# Review of a minibinder against 6-carboxy-5,6,7,8-tetrahydropterin synthase

The starting design is a 71-residue minibinder that lays its second and third helices against a largely helical surface of 6-carboxy-5,6,7,8-tetrahydropterin synthase from Rhodospirillales.

Target sequence: MSFEITQEFTFDCAHFLTGNGRRDEYSAVHGHSFVCAVTVSGLPVDHADWVVDFAEFKSVLIKIGQQLDHKILNDIPGLETPTMENICVWIASHVSEWLTVGIPADQLVKLISVKLMRKTIGQSCVYRLEK

Starting binder: SSNLTEEERIAKKKKYRKLLKEFRKAYKENGGKLSKEEIKELRQIAMDLLLNFGSDDPLKREMKKLILAVQ

Predicted structure:
């Protein structure tokens, strides 16, 4: 039995449209506002009775979001083609790094999903890492 | 981070490189182990590099490799 813990964060970013798979000087820049929900799972630790500290979780996600916020995503390594799927994978990679370096391995905290939402047009993408 | 100058960023990374050498030395001298306090400090440095030094940083990768070796 395990608990699932979700924290949301937001960021505003832009990207180029690339016709024919090519970037050119006339490509339009498009801005987007995203809400991202990150879900992890685990069991409460004996010392604190939580899976993870929400204050730490929120702080980490805000810092990850700051790397995307007010950026042109195409210029970020790994997001040269910034589809919602690729943004989800990018965020998941950084959260997984946090779980590796920031959380002791014996706590068994796992990344479950990253959900990215463009609420202005009702679109979302969910990346599920574990069943 | 958002509050660091380039000079401060360079100085902080120089400090972290020195600490990595000391952690590696301790690791080798202690049969492939570090103390709980050393592991905690190593994790804090790796977290700072991950969250506040916003590009692929070889130092972060080296810190992560050592964390994985000792946990």
């Amino acid at each position: 039995m395990s608990f699932e813990i979700t924290q949301e964060f937001t960021f505003d970013c832009a990207h180029f449209l690339t016709g024919n798979g090519r970037r050119d000087e006339y490509s339009a820049v498009h801005g987007h506002s995203f809400v991202c929900a990150v879900t992890v799972s685990g069991l409460p630790v004996d010392h604190a009775d939580w899976v993870v500290d929400f204050a730490e979780f929120k702080s980490v996600l805000i810092k990850i979001g700051q790397q995307l916020d007010h950026k042109i995503l195409n210029d970020i390594p790994g997001l040269e083609t910034p589809t919602m799927e690729n943004i989800c994978v990018w965020i998941a990679s950084h959260v997984s790094e946090w779980l590796t370096v920031g959380i002791p391995a014996d706590q068994l905290v796992k990344l479950i999903s990253v959900k990215l939402m463009r609420k202005t047009i009702g679109q979302s993408c969910v990346y599920r890492l574990e069943k | 981070s958002s509050n660091l100058t380039e000079e401060e960023r360079i100085a902080k990374k120089k400090k972290y490189r020195k600490l990595l050498k000391e952690f590696r030395k301790a690791y080798k001298e202690n049969g492939g182990k570090l103390s709980k306090e050393e592991i905690k400090e190593l994790r804090q440095i790796a977290m700072d590099l991950l969250l506040n030094f916003g590009s692929d940083d070889p130092l972060k990768r080296e810190m992560k490799k050592l964390i994985l070796a000792v946990q």

Every structure and binding outcome here is computed, not measured.

The binder's Arg43, Ala46, Met47, Lys64 and Ile67 surround target Val101. Arg43 also hydrogen-bonds to the target backbone at Thr100 and Val101, and Lys64 forms a salt bridge with target Glu97. Binder Leu50 rests on target Glu97 and Trp98. Further along, binder Leu51 meets target Val60 and Lys63, and binder Asn52 hydrogen-bonds to that lysine.

Each step mutates the incumbent, the best binder so far, and is judged against it.

## Helix 2 and the target's Val60 and Val101

Step 1. If the binder takes Leu51Ile, it is predicted to bind less strongly. Leucine lies against target Val60 and Lys63, whereas the isoleucine variant cannot be placed reliably. Both are hydrophobic, so side-chain shape probably matters here.

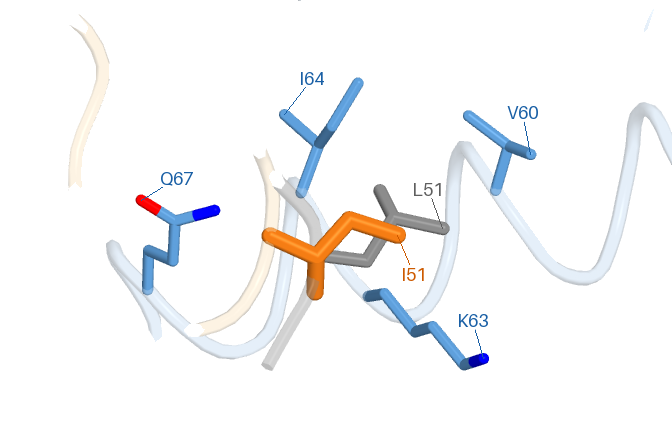
Leu51Ile, with the old side chain in gray, the new in orange, and target Val60, Lys63, Ile64 and Gln67 in blue. Only one of the repeated predictions is pictured each time, with dashes for its possible hydrogen bonds; the text goes by what most predictions agree on, which may be fewer bonds.

Step 2. Arg43Ile together with Leu68Phe disfavors predicted binding. No dependable pose emerges. Isoleucine cannot reproduce arginine's hydrogen bonds to the target backbone, while Leu68 only grazes target Thr100, but the pair leaves their separate effects unresolved.

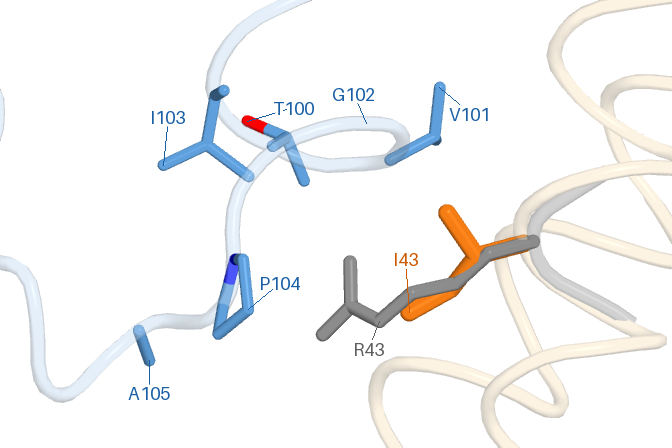
Arg43Ile, overlaid on the earlier pose, beside target Thr100 through Ala105.

## Around target Glu97, Trp98 and Val101

Step 3. Lys60Tyr leaves the design a far stronger predicted binder and is carried forward. The lysine hardly reaches target Glu97. Tyrosine hydrogen-bonds to it and lies against both it and target Val101. A ring tipped with a hydroxyl seems well suited to a site where a carboxylate adjoins nonpolar surface.

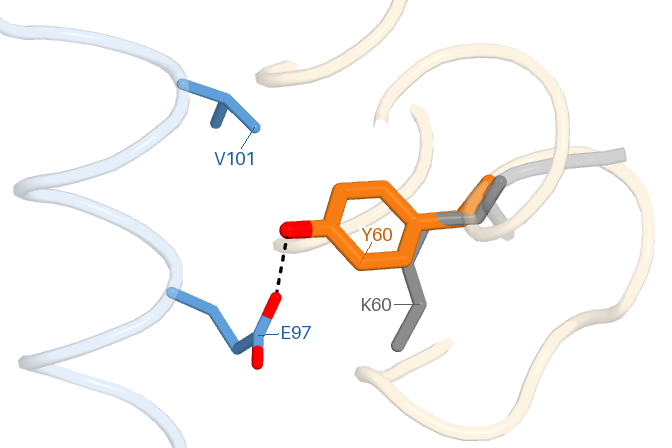
Lys60Tyr with target Glu97 and Val101.

Step 4. With Leu50Glu, modelled binding comes out far weaker than for the incumbent. Leucine covers target Glu97 and Trp98, and the variant finds no convincing placement. Glutamate probably sacrifices hydrophobic packing while bringing like charges together.

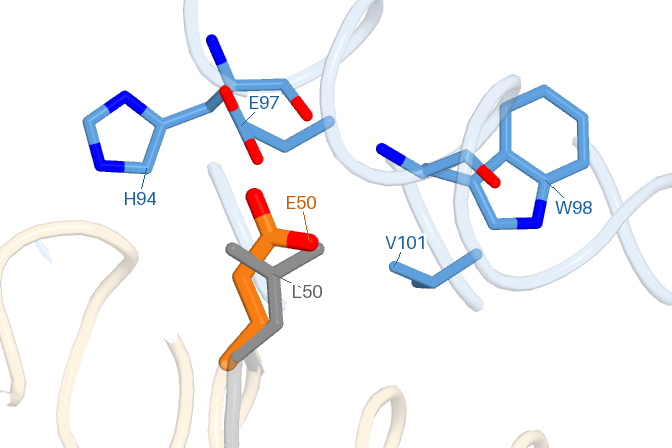
Leu50Glu, superimposed on the earlier pose, near target His94, Glu97, Trp98 and Val101.

Step 5. Given Ala46Leu, the binder is expected to bind much less strongly. Both side chains touch target Val101, but binder Arg43 now loses its hydrogen bonds to the target backbone and meets target Pro104, while binder Met47 leaves target Gly102. The extra bulk appears to displace its neighbors.

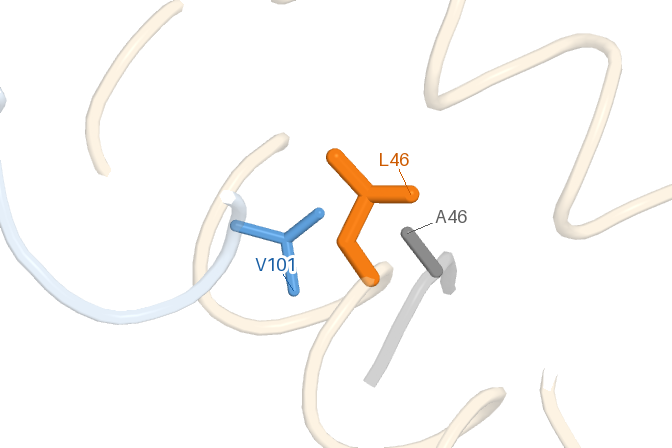
Ala46Leu beside target Val101.

Step 6. Arg43Leu strongly disfavors binding in the prediction. The variant has no trustworthy pose. Leucine could offer target Val101 a nonpolar surface, but cannot replace arginine's hydrogen bonds to the backbone, which suggests that those bonds help anchor the binder.

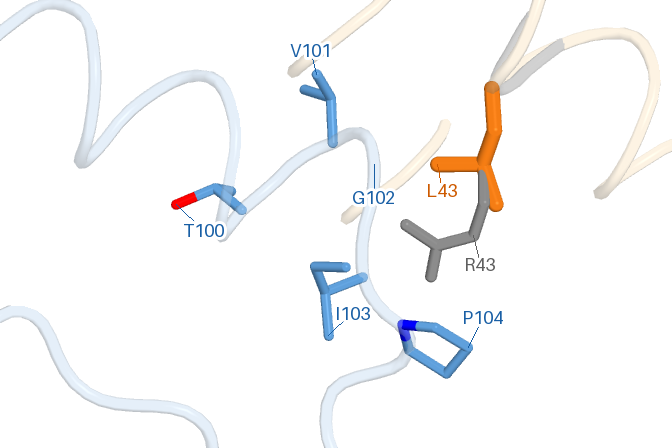
Arg43Leu, laid onto the earlier pose, with target Thr100 through Pro104.

## The connecting loop and its flanking helices

Step 7. Ser55Ile makes a stronger predicted binder, which becomes the incumbent. In the loop between helices 2 and 3, serine touches and hydrogen-bonds to target His94. Isoleucine gives up that bond but spans target Ser93, His94 and Glu97, and the broader packing apparently outweighs the loss.

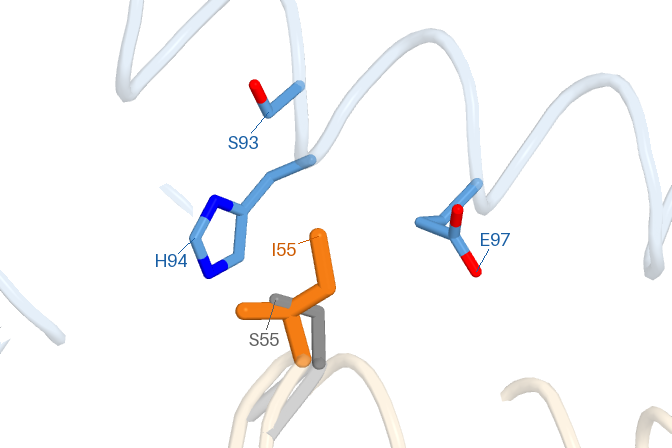
Ser55Ile with target Ser93, His94 and Glu97.

Step 8. With Asn52Leu and Tyr60Arg, computed binding is far weaker. The variant cannot be positioned with confidence. It lacks both the amide that bonds to target Lys63 and the ring that sits on target Glu97 and Val101, so either loss could be responsible.

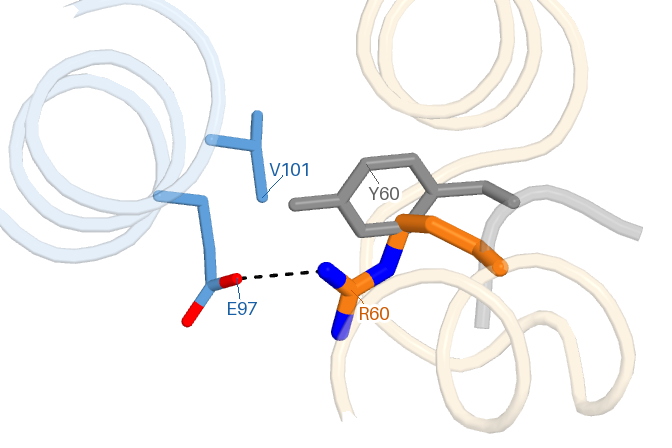
Tyr60Arg near target Glu97 and Val101.

Step 9. If the binder takes Leu51Ala and Gln71Ser, it is predicted to bind much less strongly. Alanine still touches target Lys63, but loses target Val60 and the backbone hydrogen bond that Leu51 makes to target Gln67 in the incumbent. Ser71 gives up only glancing contacts with target Thr100 and Ala105. Shortening position 51 is the likelier cause, though it is not isolated.

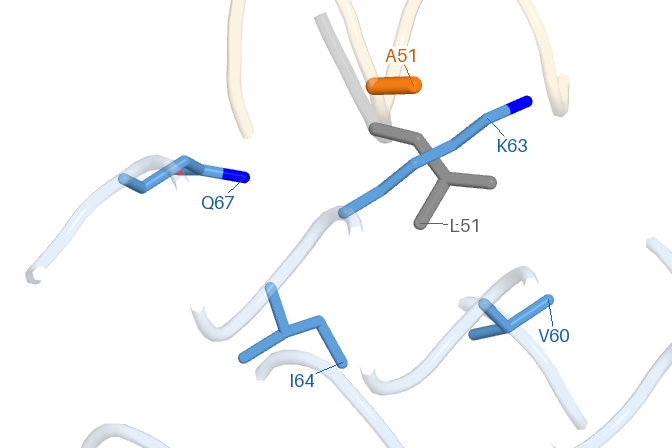
Leu51Ala with target Val60, Lys63, Ile64 and Gln67.

Step 10. Ala46Gly combined with Leu68Arg disfavors modelled binding. Glycine retains little of alanine's contact with target Val101, while arginine rests more fully on target Thr100 than leucine does. Lost packing or a more flexible helix 2 could explain the decline, but the arginine may also contribute.

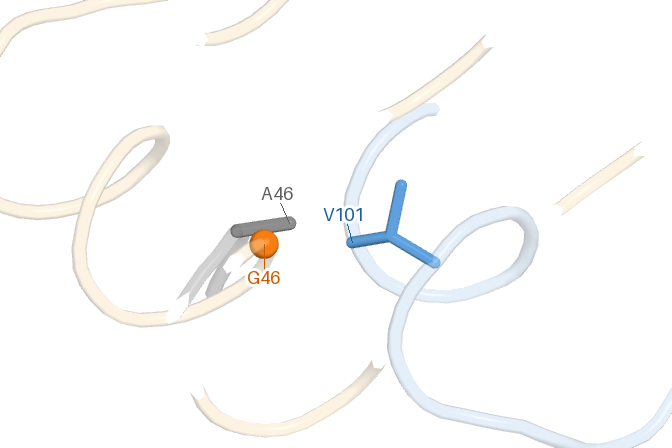
Ala46Gly next to target Val101.

Step 11. Gly54Lys leaves an about equally good predicted binder, and the incumbent stays. Glycine brushes target Gln67 and His94, and lysine finds no lasting partner, although binder Met47 gains contact with target Val101. Position 54 looks peripheral.

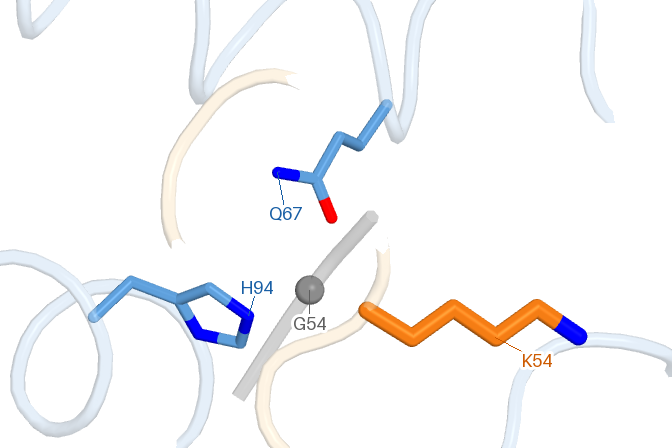
Gly54Lys with target Gln67 and His94.

Step 12. With Met47Val and Gly54Asp, predicted binding comes out stronger, and both mutations are kept. Methionine meets target Trp98 and Gly102, whereas valine meets target Trp98 and Val101. Asp54 only skims target Pro77. A compact fit against these hydrophobic side chains is a plausible benefit of valine, but neither mutation is tested alone.

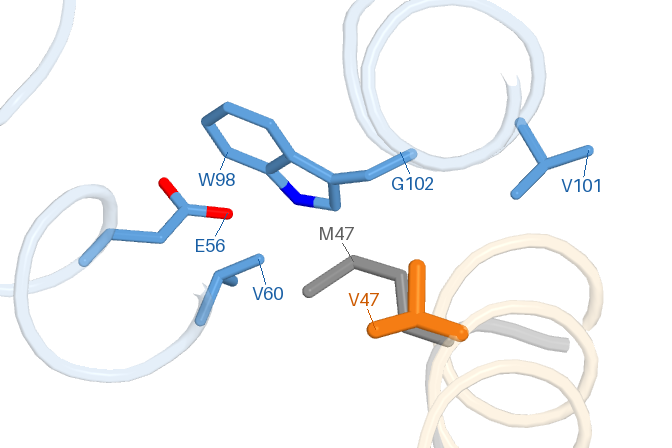
Met47Val among target Glu56, Val60, Trp98, Val101 and Gly102.

## The faces of helices 2 and 3

Step 13. Given Lys64Tyr, the binder is expected to bind far less strongly. Tyrosine touches target Glu97, Thr100 and Val101, but the salt bridge to Glu97 is gone. Contacts also shift elsewhere: binder Val47 leaves target Trp98, binder Leu50 leaves target Glu97, and binder Leu51 trades target Lys63 for Ser59. New contacts from binder Phe53 and Ile55 do not compensate. The salt bridge may hold the interface in register.

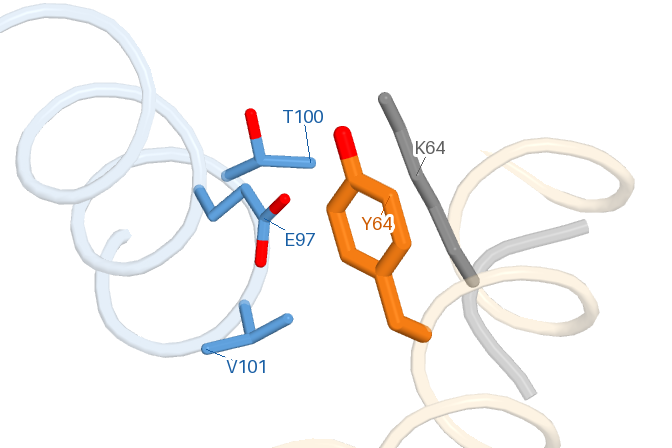
Lys64Tyr with target Glu97, Thr100 and Val101.

Step 14. Leu50Arg heavily disfavors predicted binding. Arginine keeps target Glu97 but loses Trp98. Binder Asn52 gains a hydrogen bond to target Lys63, while binder Leu51, Ile55 and Tyr60 all give up interactions. Since both charges fare badly at position 50, hydrophobic packing on the tryptophan is probably what counts.

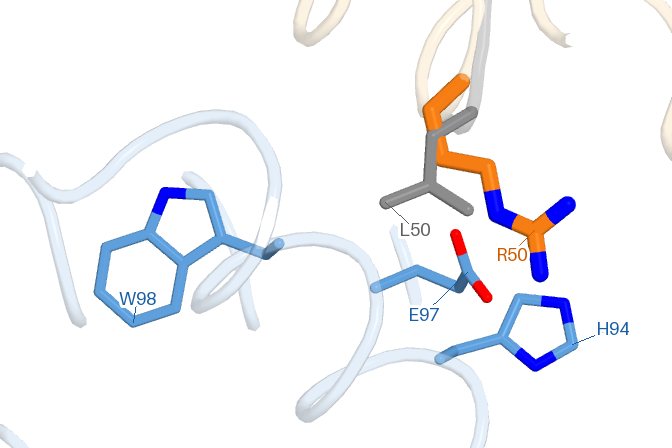
Leu50Arg beside target His94, Glu97 and Trp98.

Step 15. Arg61Asn leaves the binder about as good in the prediction and is not adopted. Neither side chain engages the target consistently, which fits the neutral result.

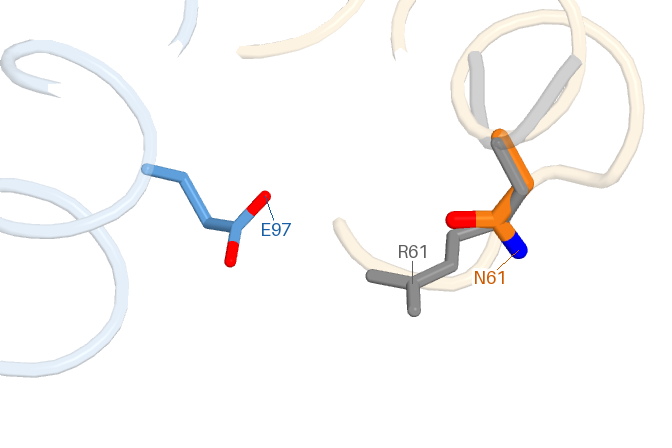
Arg61Asn shown with target Glu97.

Step 16. With Leu51Lys, computed binding is weaker than for the incumbent. Lysine still lies along target Val60 and Lys63 and adds a hydrogen bond to target Ser59. However, the backbone bond to target Gln67 disappears, and binder Ile55 leaves target Ser93. A positive charge beside target Lys63 may add to the cost.

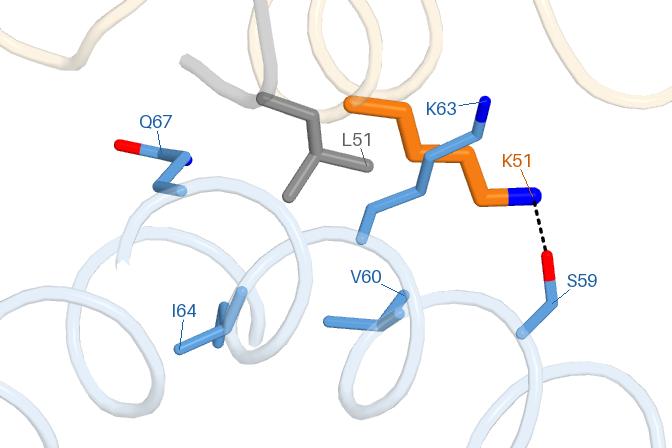
Leu51Lys with target Ser59, Val60, Lys63, Ile64 and Gln67.

Step 17. If the binder takes Tyr60His and Ile67Tyr, it is predicted to bind far less strongly. No reliable pose results. Histidine may fall short of tyrosine's hydrogen bond to target Glu97, and a ring at position 67 may crowd target Val101, but the effects cannot be separated.

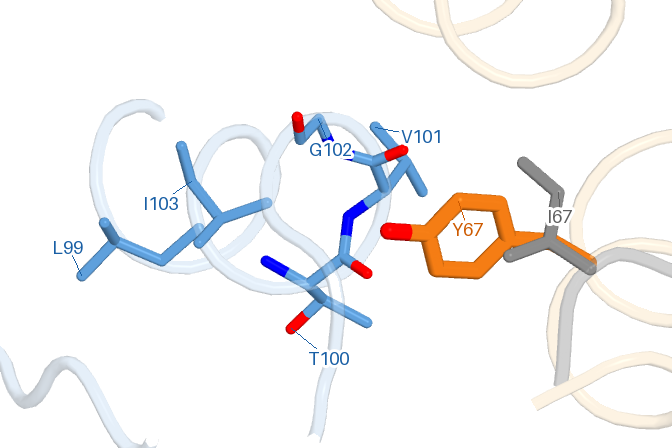
Ile67Tyr, overlaid on the earlier pose, beside target Leu99 through Ile103.

## The whole interface

The best design is the one from step 12, carrying Met47Val, Gly54Asp, Ser55Ile and Lys60Tyr. Its interface is modelled with confidence, and its predicted binding is far better than that of the starting design.

Final binder: SSNLTEEERIAKKKKYRKLLKEFRKAYKENGGKLSKEEIKELRQIAVDLLLNFDIDDPLYREMKKLILAVQ

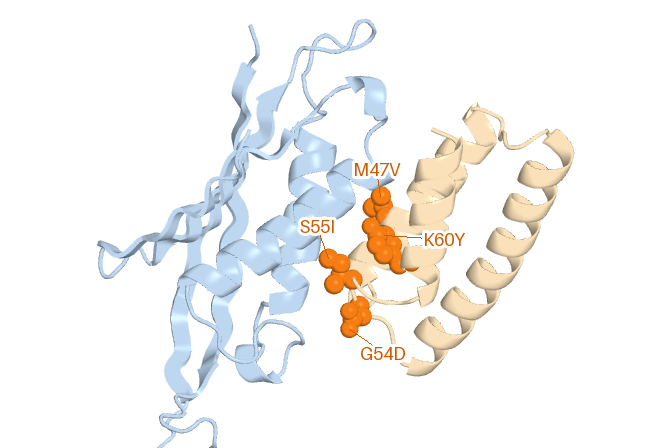
The final complex, with the target in pale blue, the binder in pale orange, and side chains that differ from the start as orange spheres.

The predictions favor a binder that encloses target Val101 and covers target Trp98 with well-fitted aliphatic side chains, here Ala46, Val47, Leu50 and Ile67. Polar anchors border that patch: binder Arg43 bonds to the target backbone, while binder Tyr60 and Lys64 engage target Glu97 through a hydrogen bond and a salt bridge. Binder Ile55 extends the packing over target Ser93 and His94, and leucine is the best residue tried at position 51, against target Val60 and Lys63. Binder positions 54 and 61 appear more tolerant.

The same predictions argue against charge at binder position 50, extra bulk at 46, an aliphatic replacement for Arg43, or trading the Lys64 salt bridge for a ring.